# Shaping an antibody against a DNA ligase

Our target comes from an ATP-dependent DNA ligase of Actinomycetes, an enzyme that seals breaks in DNA. The site is a helix rich in charged side chains, together with nearby loops and part of a strand.

Target sequence: MQSRRKHPIRLTCEAIIAGYVSGSGSAAGGIGSLLLGAHNAAGELVYIGHVGTGFTAKARRELRAKLDELACPDPSFAAAPPRAVAHQATWCRPQLVGDVFYREFTDRLRHPSWRGLRTDKLPHQVSLPGEH

Starting antibody Fv: VH: DVQLQESGPSLVKPSQTLSLTCSVTGDSRSLRLWSWIRKFPGNRLEYMGYVSTDGDTYYNPSLKSRISITRDTSKNQYYLDLNSVTTEDTATYYCANGGLDYWGQGTLVTVSA VL: DIVLTQSPATLSVTPGNSVSLSCRASQSVGSLLHWYQQKSHESPRLLIKYVSTLESGIPSRFSGSGSGTDFTLSINSVETEDFGMYFCQQSISFPLTFGGGTKLEIK

A model of the two together, with the target as the first chain:
């Protein structure tokens, strides 16, 4: 029996930035990771994971400035993200949309990688991965 | 509530440095960027730059190396210095937060000999 | 820099009539397009944030719409207190930029 290899296909989805964790080390002065959301069928903002890779150093600093403009005291997520992530977060009004590569989605994005901002999509148009 | 108030001279001579202070009162815990904006005669608004609560700055390239924005977090004050002014720098100067939700009352600065 | 072009430059209207003010961006600004009112001798007042979200205390006769590069501020049944300058402003990219303004004046 001959085995066949397929190239792993990275999936992409749109995600809303609803917070960030500050960068450290080589990422100091920028974001370290973004806290991501999408809307469920009821229109609630659901935490779908966080992404810490796929950024240039310049992109990390530029996102930091944009997100600091959007900073707010309380999360917009309907249910709190895990405490391990949430306790370090700066919350942001959920107004920026971006593309994220990922391997699979259950209730969280697995192996996510940041692709870039989407200025052609509004936040209310962003649904959970696979729900179109 | 957050209140912002500009203070400084209303008249500056050409080639001097324009120096203004923004004093912030009220609950500013969630606000991270502090901005300066000016409005020229003829109603043109120009974003000048910001300083963050972490001390990072951004300056509009149109102002090149003439601008400096600094802070004193113990006094909750933010400062604008604009060097080598000309009559073209005559404008009403405003401070605001990063989202431009909160604005000071504005201060008219006239640059004339 | 993202250029915001507002039209018309001046809009004369009789109180009670409705108007629409246009703002066009040189590139997409996502949802980060905002509207301000400025009356003589006052600082700018935020009316609408994120295209269509009315700020607290702003009358419901104000509304915003649009997407991408084309945005509209609408005032239904203009009142005498509405006369003044109106500016759009984008916050997707630094420097933040403002439109040239539309002067709303009594006809």
């Amino acid at each position: 029996m001959q085995s066949r290899r397929k190239h792993p296909i990275r999936l992409t989805c749109e995600a809303i930035i609803a917070g960030y964790v500050s960068g450290s080390g080589s990422a100091a002065g920028g974001i370290g990771s973004l806290l991501l959301g999408a809307h469920n069928a009821a229109g609630e903002l659901v935490y779908i994971g966080h992404v810490g890779t796929g950024f240039t150093a310049k992109a990390r600093r530029e996102l930091r400035a944009k997100l600091d403009e959007l900073a707010c005291p309380d999360p917009s997520f309907a249910a709190a993200p895990p405490r391990a992530v949430a306790h370090q977060a700066t919350w942001c009004r959920p107004q920026l949309v971006g593309d994220v590569f990922y391997r699979e989605f259950t209730d969280r994005l697995r192996h996510p990688s940041w692709r870039g901002l989407r200025t052609d999509k509004l936040p209310h148009q962003v649904s959970l991965p696979g729900e179109h | 509530d957050v209140q912002l108030q500009e203070s400084g001279p209303s008249l500056v001579k050409p080639s001097q440095t324009l120096s203004l202070t923004c004093s912030v009162t009220g609950d500013s815990r969630s606000l991270r960027l502090w901005s300066w904006i000016r409005k020229f005669p003829g109603n043109r608004l120009e974003y000048m730059g910001y300083v963050s609560t972490d001390g990072d700055t951004y300056y509009n390239p149109s102002l090149k190396s003439r601008i400096s924005i600094t802070r004193d977090t113990s006094k909750n004050q933010y400062y604008l210095d604009l060097n080598s002014v000309t009559t073209e720098d005559t404008a009403t100067y405003y401070c605001a937060n990063g989202g431009l939700d909160y604005w000071g009352q504005g201060t008219l600065v006239t640059v004339s000999a | 820099d993202i250029v915001l072009t507002q039209s018309p430059a001046t809009l004369s209207v009789t109180p009670g009539n409705s108007v629409s003010l246009s703002c066009r961006a040189s590139q997409s600004v996502g949802s980060l397009l905002h509207w301000y009112q400025q009356k003589s001798h006052e600082s700018p007042r935020l009316l609408i944030k994120y295209v269509s979200t009315l700020e607290s205390g702003i009358p419901s006769r104000f509304s915003g719409s649009g997407s991408g590069t084309d945005f509209t501020l609408s005032i239904n049944s203009v009142e005498t207190e509405d006369f003044g300058m109106y500016f759009c402003q984008q916050s997707i990219s630094f420097p933040l930029t403002f439109g040239g303004g539309t002067k709303l004046e009594i006809k």

Every structure here, and the effect of every mutation, is predicted by computation rather than measured. Binder residues are marked HC (heavy chain) or LC (light chain), and unmarked residues belong to the target. Numbering runs sequentially along each chain.

At the start, HC R32 and HC D54 form salt bridges with D68 and R64 on the helix, while the light chain meets the loops around Q95 and T119. Each variant is made from the best design so far, which we call the template.

## The CDR1 loops

What does LC L32→F, in CDR-L1, do to binding? Predicted binding is severely impaired. The leucine rests against target Q95 and L96, and with phenylalanine the antibody has no reliable placement. The ring may not suit the interface as it stands, but there are no new contacts to confirm that.

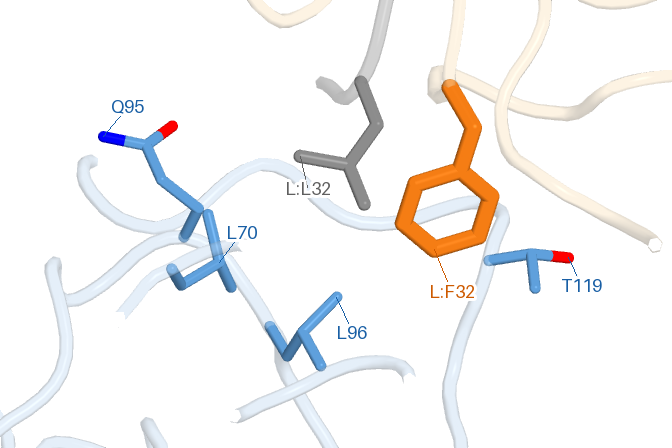
LC L32→F beside target L70, Q95, L96 and T119, with the old side chain gray, the new one orange and target residues blue. Dashes in these pictures mark polar contacts in a single prediction; the text goes by what most predictions agree on, which may be fewer bonds.

Would a variant with HC R32→F and HC G98→T bind less well than the template? Yes, far less well, by prediction. The CDR-H1 arginine pairs with D68, hydrogen-bonds to Y20 and lies against A71, while the CDR-H3 glycine grazes E69. Phenylalanine cannot make those polar bonds, but with two mutations and no dependable pose, we cannot divide the blame.

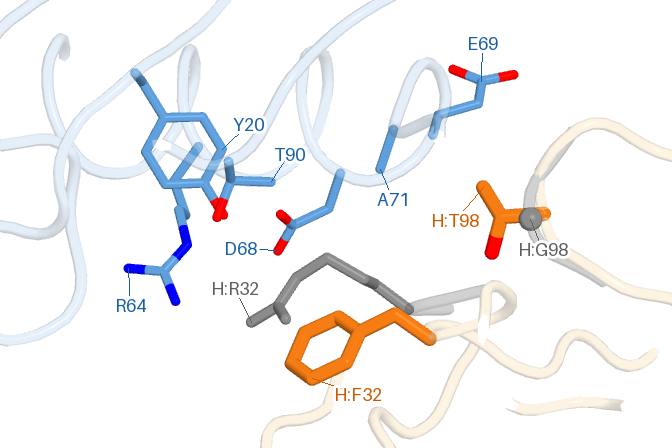
HC R32→F and HC G98→T laid onto the template's pose, near Y20, D68, E69 and A71.

## Around the helix

Is HC D56→N with LC S91→T worth making? Probably not, since binding is predicted to fall steeply. The CDR-H2 aspartate only brushes G29, as the CDR-L3 serine does E69. Both mutations are conservative, yet the pose becomes uncertain, which such faint contacts do not explain.

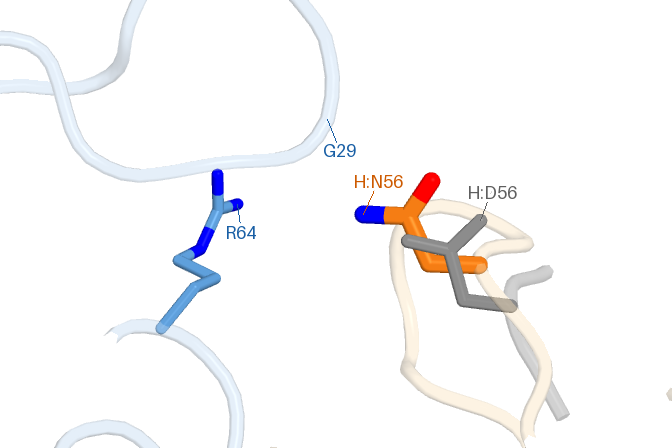
HC D56→N near G29 and R64.

Could LC S91→F alone cost the binder some of its grip? Yes, the modelled grip loosens greatly. The serine sits just within reach of E69, and no convincing complex forms with phenylalanine. There may be little room here beside the helix, which could also count against threonine.

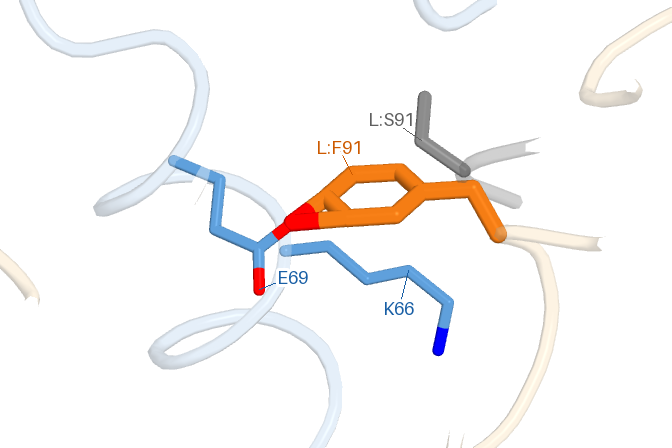
LC S91→F near K66 and E69.

How does binding respond to HC D54→W in CDR-H2? It is predicted to suffer badly. The aspartate forms a salt bridge with R64, whereas the tryptophan variant cannot be placed with confidence. Lost charge pairing is a likely cause, though added bulk may contribute.

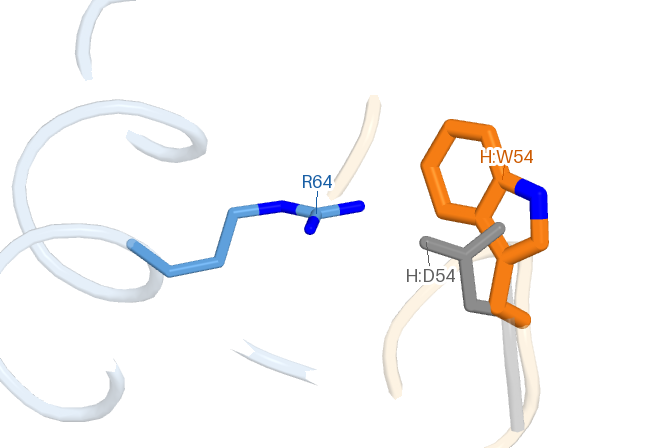
HC D54→W beside R64.

## CDR-H1 and the wider interface

Would HC R32→N bind less well than the template, which is still the starting design? Yes, it is expected to bind much less well. No trustworthy pose emerges. Asparagine is polar but short and neutral, so it presumably cannot replace the arginine's bridge to D68.

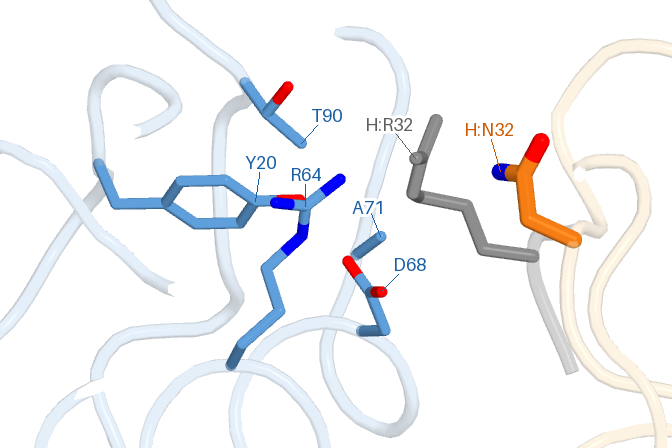
HC R32→N laid onto the template's pose, near Y20, R64, D68 and A71.

Is it worth removing that side chain altogether, with HC R32→G? Probably not, as a large drop in binding is predicted. Glycine removes a positive charge close to R64, but also the side-chain contacts with D68, Y20 and A71, and the pose is left unresolved. The arginine apparently gives more than any repulsion costs.

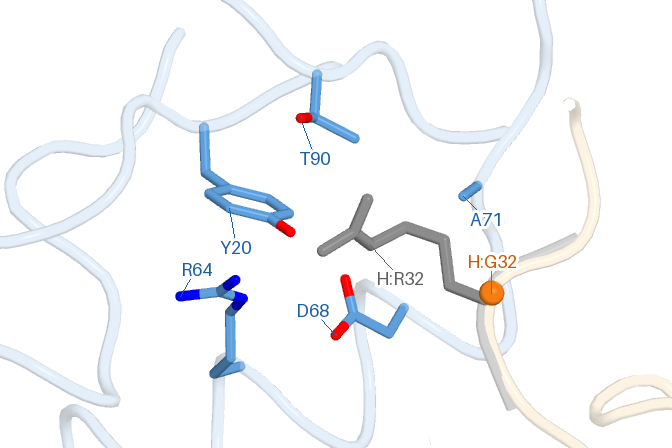
HC R32→G laid onto the template's pose, near Y20, R64, D68 and A71.

Could HC G99→N with LC S28→K loosen the binder's hold? Yes, the predicted hold is far weaker. The CDR-H3 glycine skims E69, and the CDR-L1 serine hydrogen-bonds to the side chain and backbone of T119. Crowding at the first position or lost bonds at the second could be responsible, but the uncertain pose cannot tell us which.

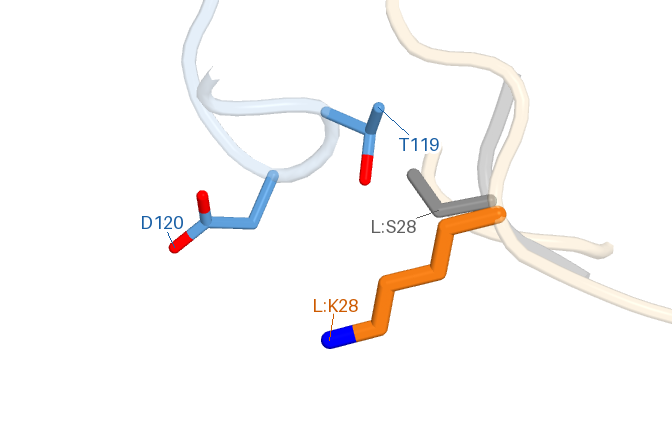
LC S28→K near T119 and D120.

What follows from HC R32→K together with HC Y50→L? Computed binding is strongly impaired. Lysine keeps the charge facing D68 but lacks arginine's broad hydrogen-bonding group, and leucine replaces a CDR-H2 ring that lies on A65. No clear pose results, and either mutation could be the cause.

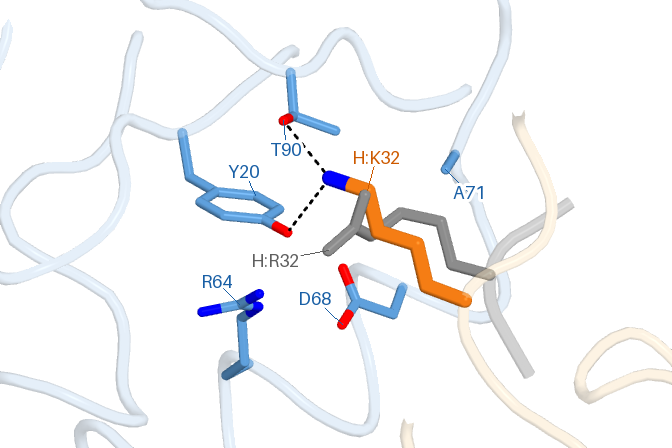
HC R32→K near Y20, R64, D68 and A71.

## The light chain's loops

Would LC L96→K, in CDR-L3, bind less well than the template? No, it is predicted to bind better. The leucine hardly reaches E69, while lysine forms a salt bridge with it. Giving this acid a charged partner seems to outweigh the packing lost between HC S30 and P73 and between HC R32 and A71. This variant becomes the template.

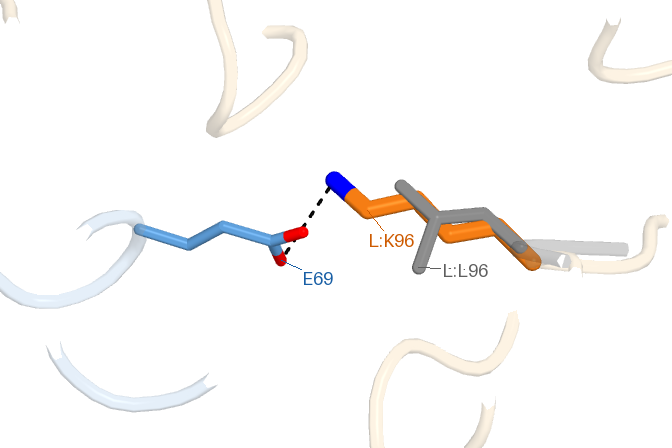
LC L96→K beside E69.

Is LC L32→F worth making on this new template? Probably, yes: a gain in binding is predicted. Here the leucine lies against target L96, and phenylalanine reaches both that residue and T119. The pose shifts, bringing HC S30 against C72 and P73 and returning HC R32 to A71. In exchange, LC S28 loses its packing with T119, and LC G30 and LC S31 lose hydrogen bonds to the backbones of T119 and Q95, respectively.

This same mutation fared very poorly on the starting design, and the only difference is LC K96. Perhaps its salt bridge anchors the antibody while the interface adjusts to the ring. Both mutations are carried forward.

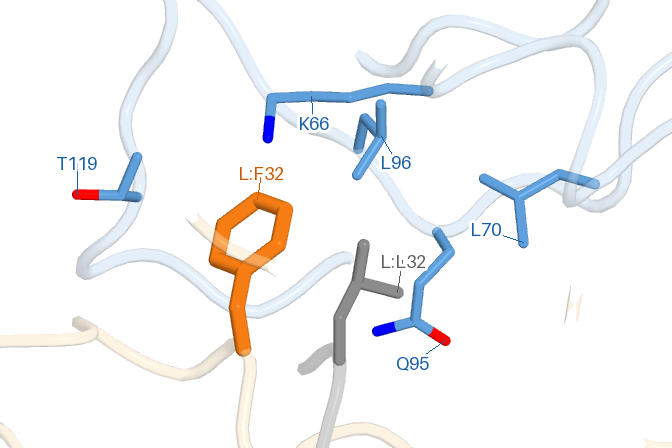
LC L32→F among target K66, L70, Q95, L96 and T119.

Could HC D101→I with LC Y50→E cost some grip? Yes, a great deal of the predicted grip goes. The CDR-H3 aspartate has only glancing contact with R93, while the CDR-L2 tyrosine lies against L70 and Q95. Glutamate probably replaces that ring poorly, but the variant has no reliable pose and neither mutation is tested alone.

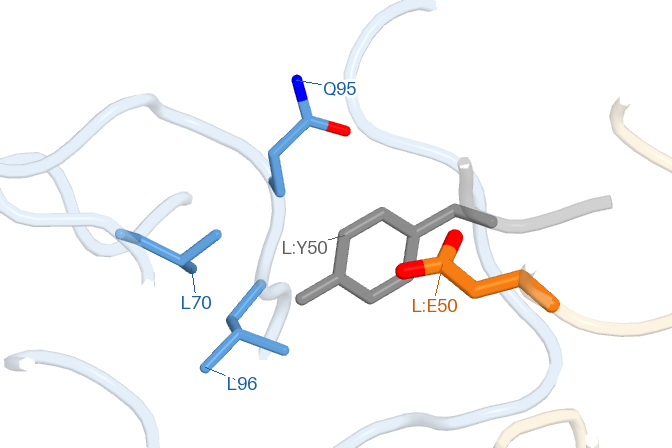
LC Y50→E near target L70, Q95 and L96.

## Where CDR-H1 meets the end of the helix

How does the binder fare with HC R32→H and LC S31→H? Its predicted binding is much weaker. HC H32 still touches D68, but a hydrogen bond replaces the salt bridge, and the Y20 and A71 contacts disappear. LC H31 trades the serine's hydrogen bonds with the T119 backbone for one with the Q95 backbone, plus packing against L122. HC L33 also gains contact with A65, but these additions evidently fall short.

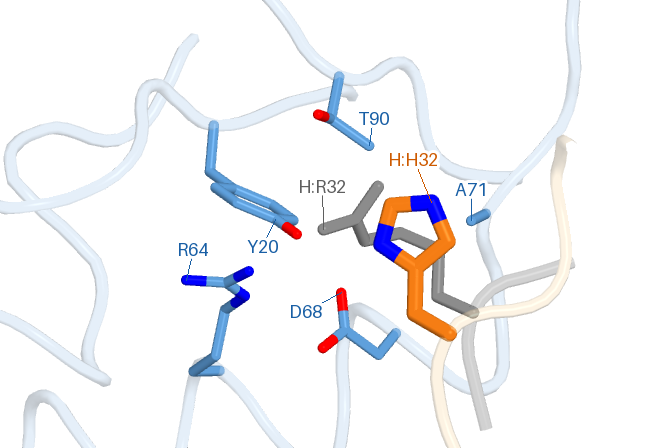
HC R32→H near Y20, R64, D68 and A71.

Would HC R32→H alone bind less well than the template? Yes, though the predicted loss is smaller than for the pair. Histidine packs against D68 and A71 and hydrogen-bonds to D68, but lacks the salt bridge and the bond to Y20. Arginine's combination of charge, reach and hydrogen bonding seems to be what this position needs. The comparison also suggests that LC S31→H adds harm in the pair.

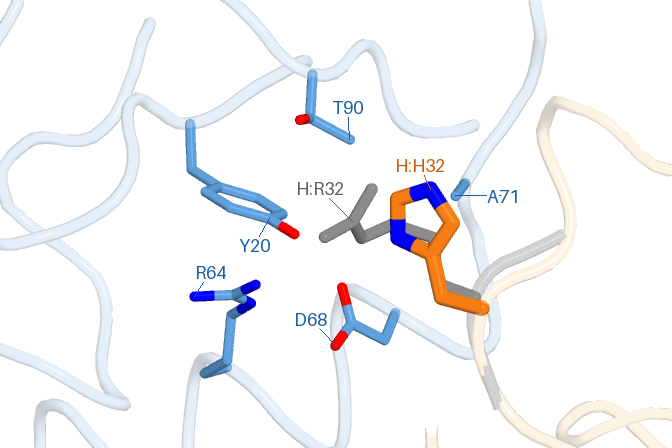
HC R32→H alone, with Y20, R64, D68 and A71.

Is HC S30→G worth making? Not for binding, where little change is expected. The serine rests on C72 and P73, which glycine merely grazes, along with A71. Neighbouring HC R29 comes to lie against P73 and may compensate. The template keeps its serine.

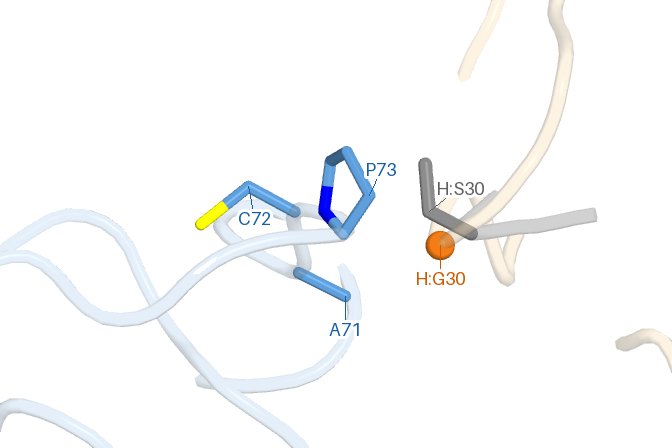
HC S30→G near A71, C72 and P73.

## CDR-L3 along the helix

Could LC I92→L with LC F94→Y weaken the grip? No, the modelled grip tightens. Leucine keeps the isoleucine's backbone hydrogen bond to K66 and its packing against T119. Phenylalanine scarcely meets E69, whereas tyrosine, with its added hydroxyl, hydrogen-bonds to it. That bond is a plausible explanation, but no variant separates the two mutations. Both are kept.

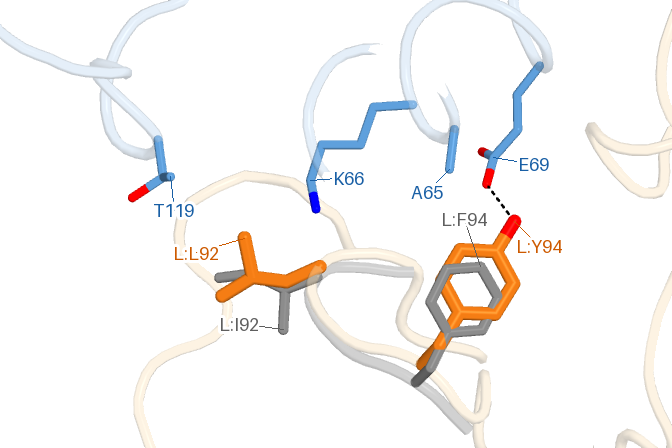
LC I92→L and LC F94→Y near A65, K66, E69 and T119.

## The whole interface

The best design carries LC L32→F, LC I92→L, LC F94→Y and LC L96→K on an unchanged heavy chain. It is predicted to bind far better than the start, with a confidently modelled interface.

Final sequence: VH: DVQLQESGPSLVKPSQTLSLTCSVTGDSRSLRLWSWIRKFPGNRLEYMGYVSTDGDTYYNPSLKSRISITRDTSKNQYYLDLNSVTTEDTATYYCANGGLDYWGQGTLVTVSA VL: DIVLTQSPATLSVTPGNSVSLSCRASQSVGSFLHWYQQKSHESPRLLIKYVSTLESGIPSRFSGSGSGTDFTLSINSVETEDFGMYFCQQSLSYPKTFGGGTKLEIK

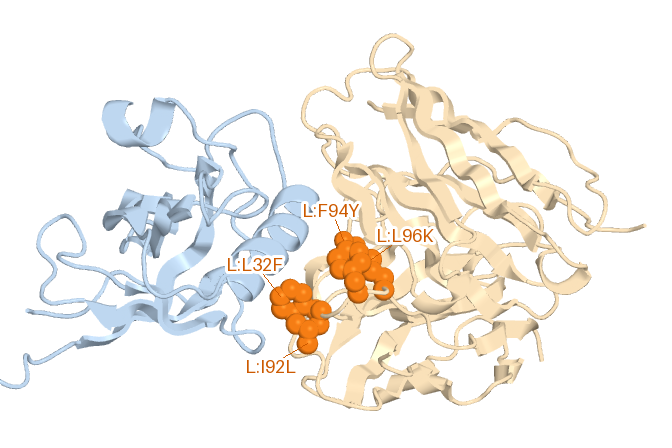
The final complex, with the target pale blue, the binder pale orange and side chains that differ from the start as orange spheres.

So what does this target want from a binder? The predictions favor complementary charges along its helix: aspartate at HC 54 for R64, arginine at HC 32 for D68, and lysine at LC 96 for E69. Tyrosine at LC 94 gives E69 another polar partner, and is favored in company with leucine at LC 92.

Toward the target's loops, the predictions favor phenylalanine at LC 32, lying on target K66, L96 and T119, provided LC K96 is present. They also support keeping tyrosine at LC 50 against Q95 and serine at LC 31 by the T119 backbone. HC 30 accepts either serine or glycine.

They argue against replacing HC R32, and against bulky rings at HC 54 or LC 91. Changes to CDR-H3 also call for caution, although these appear only alongside other mutations.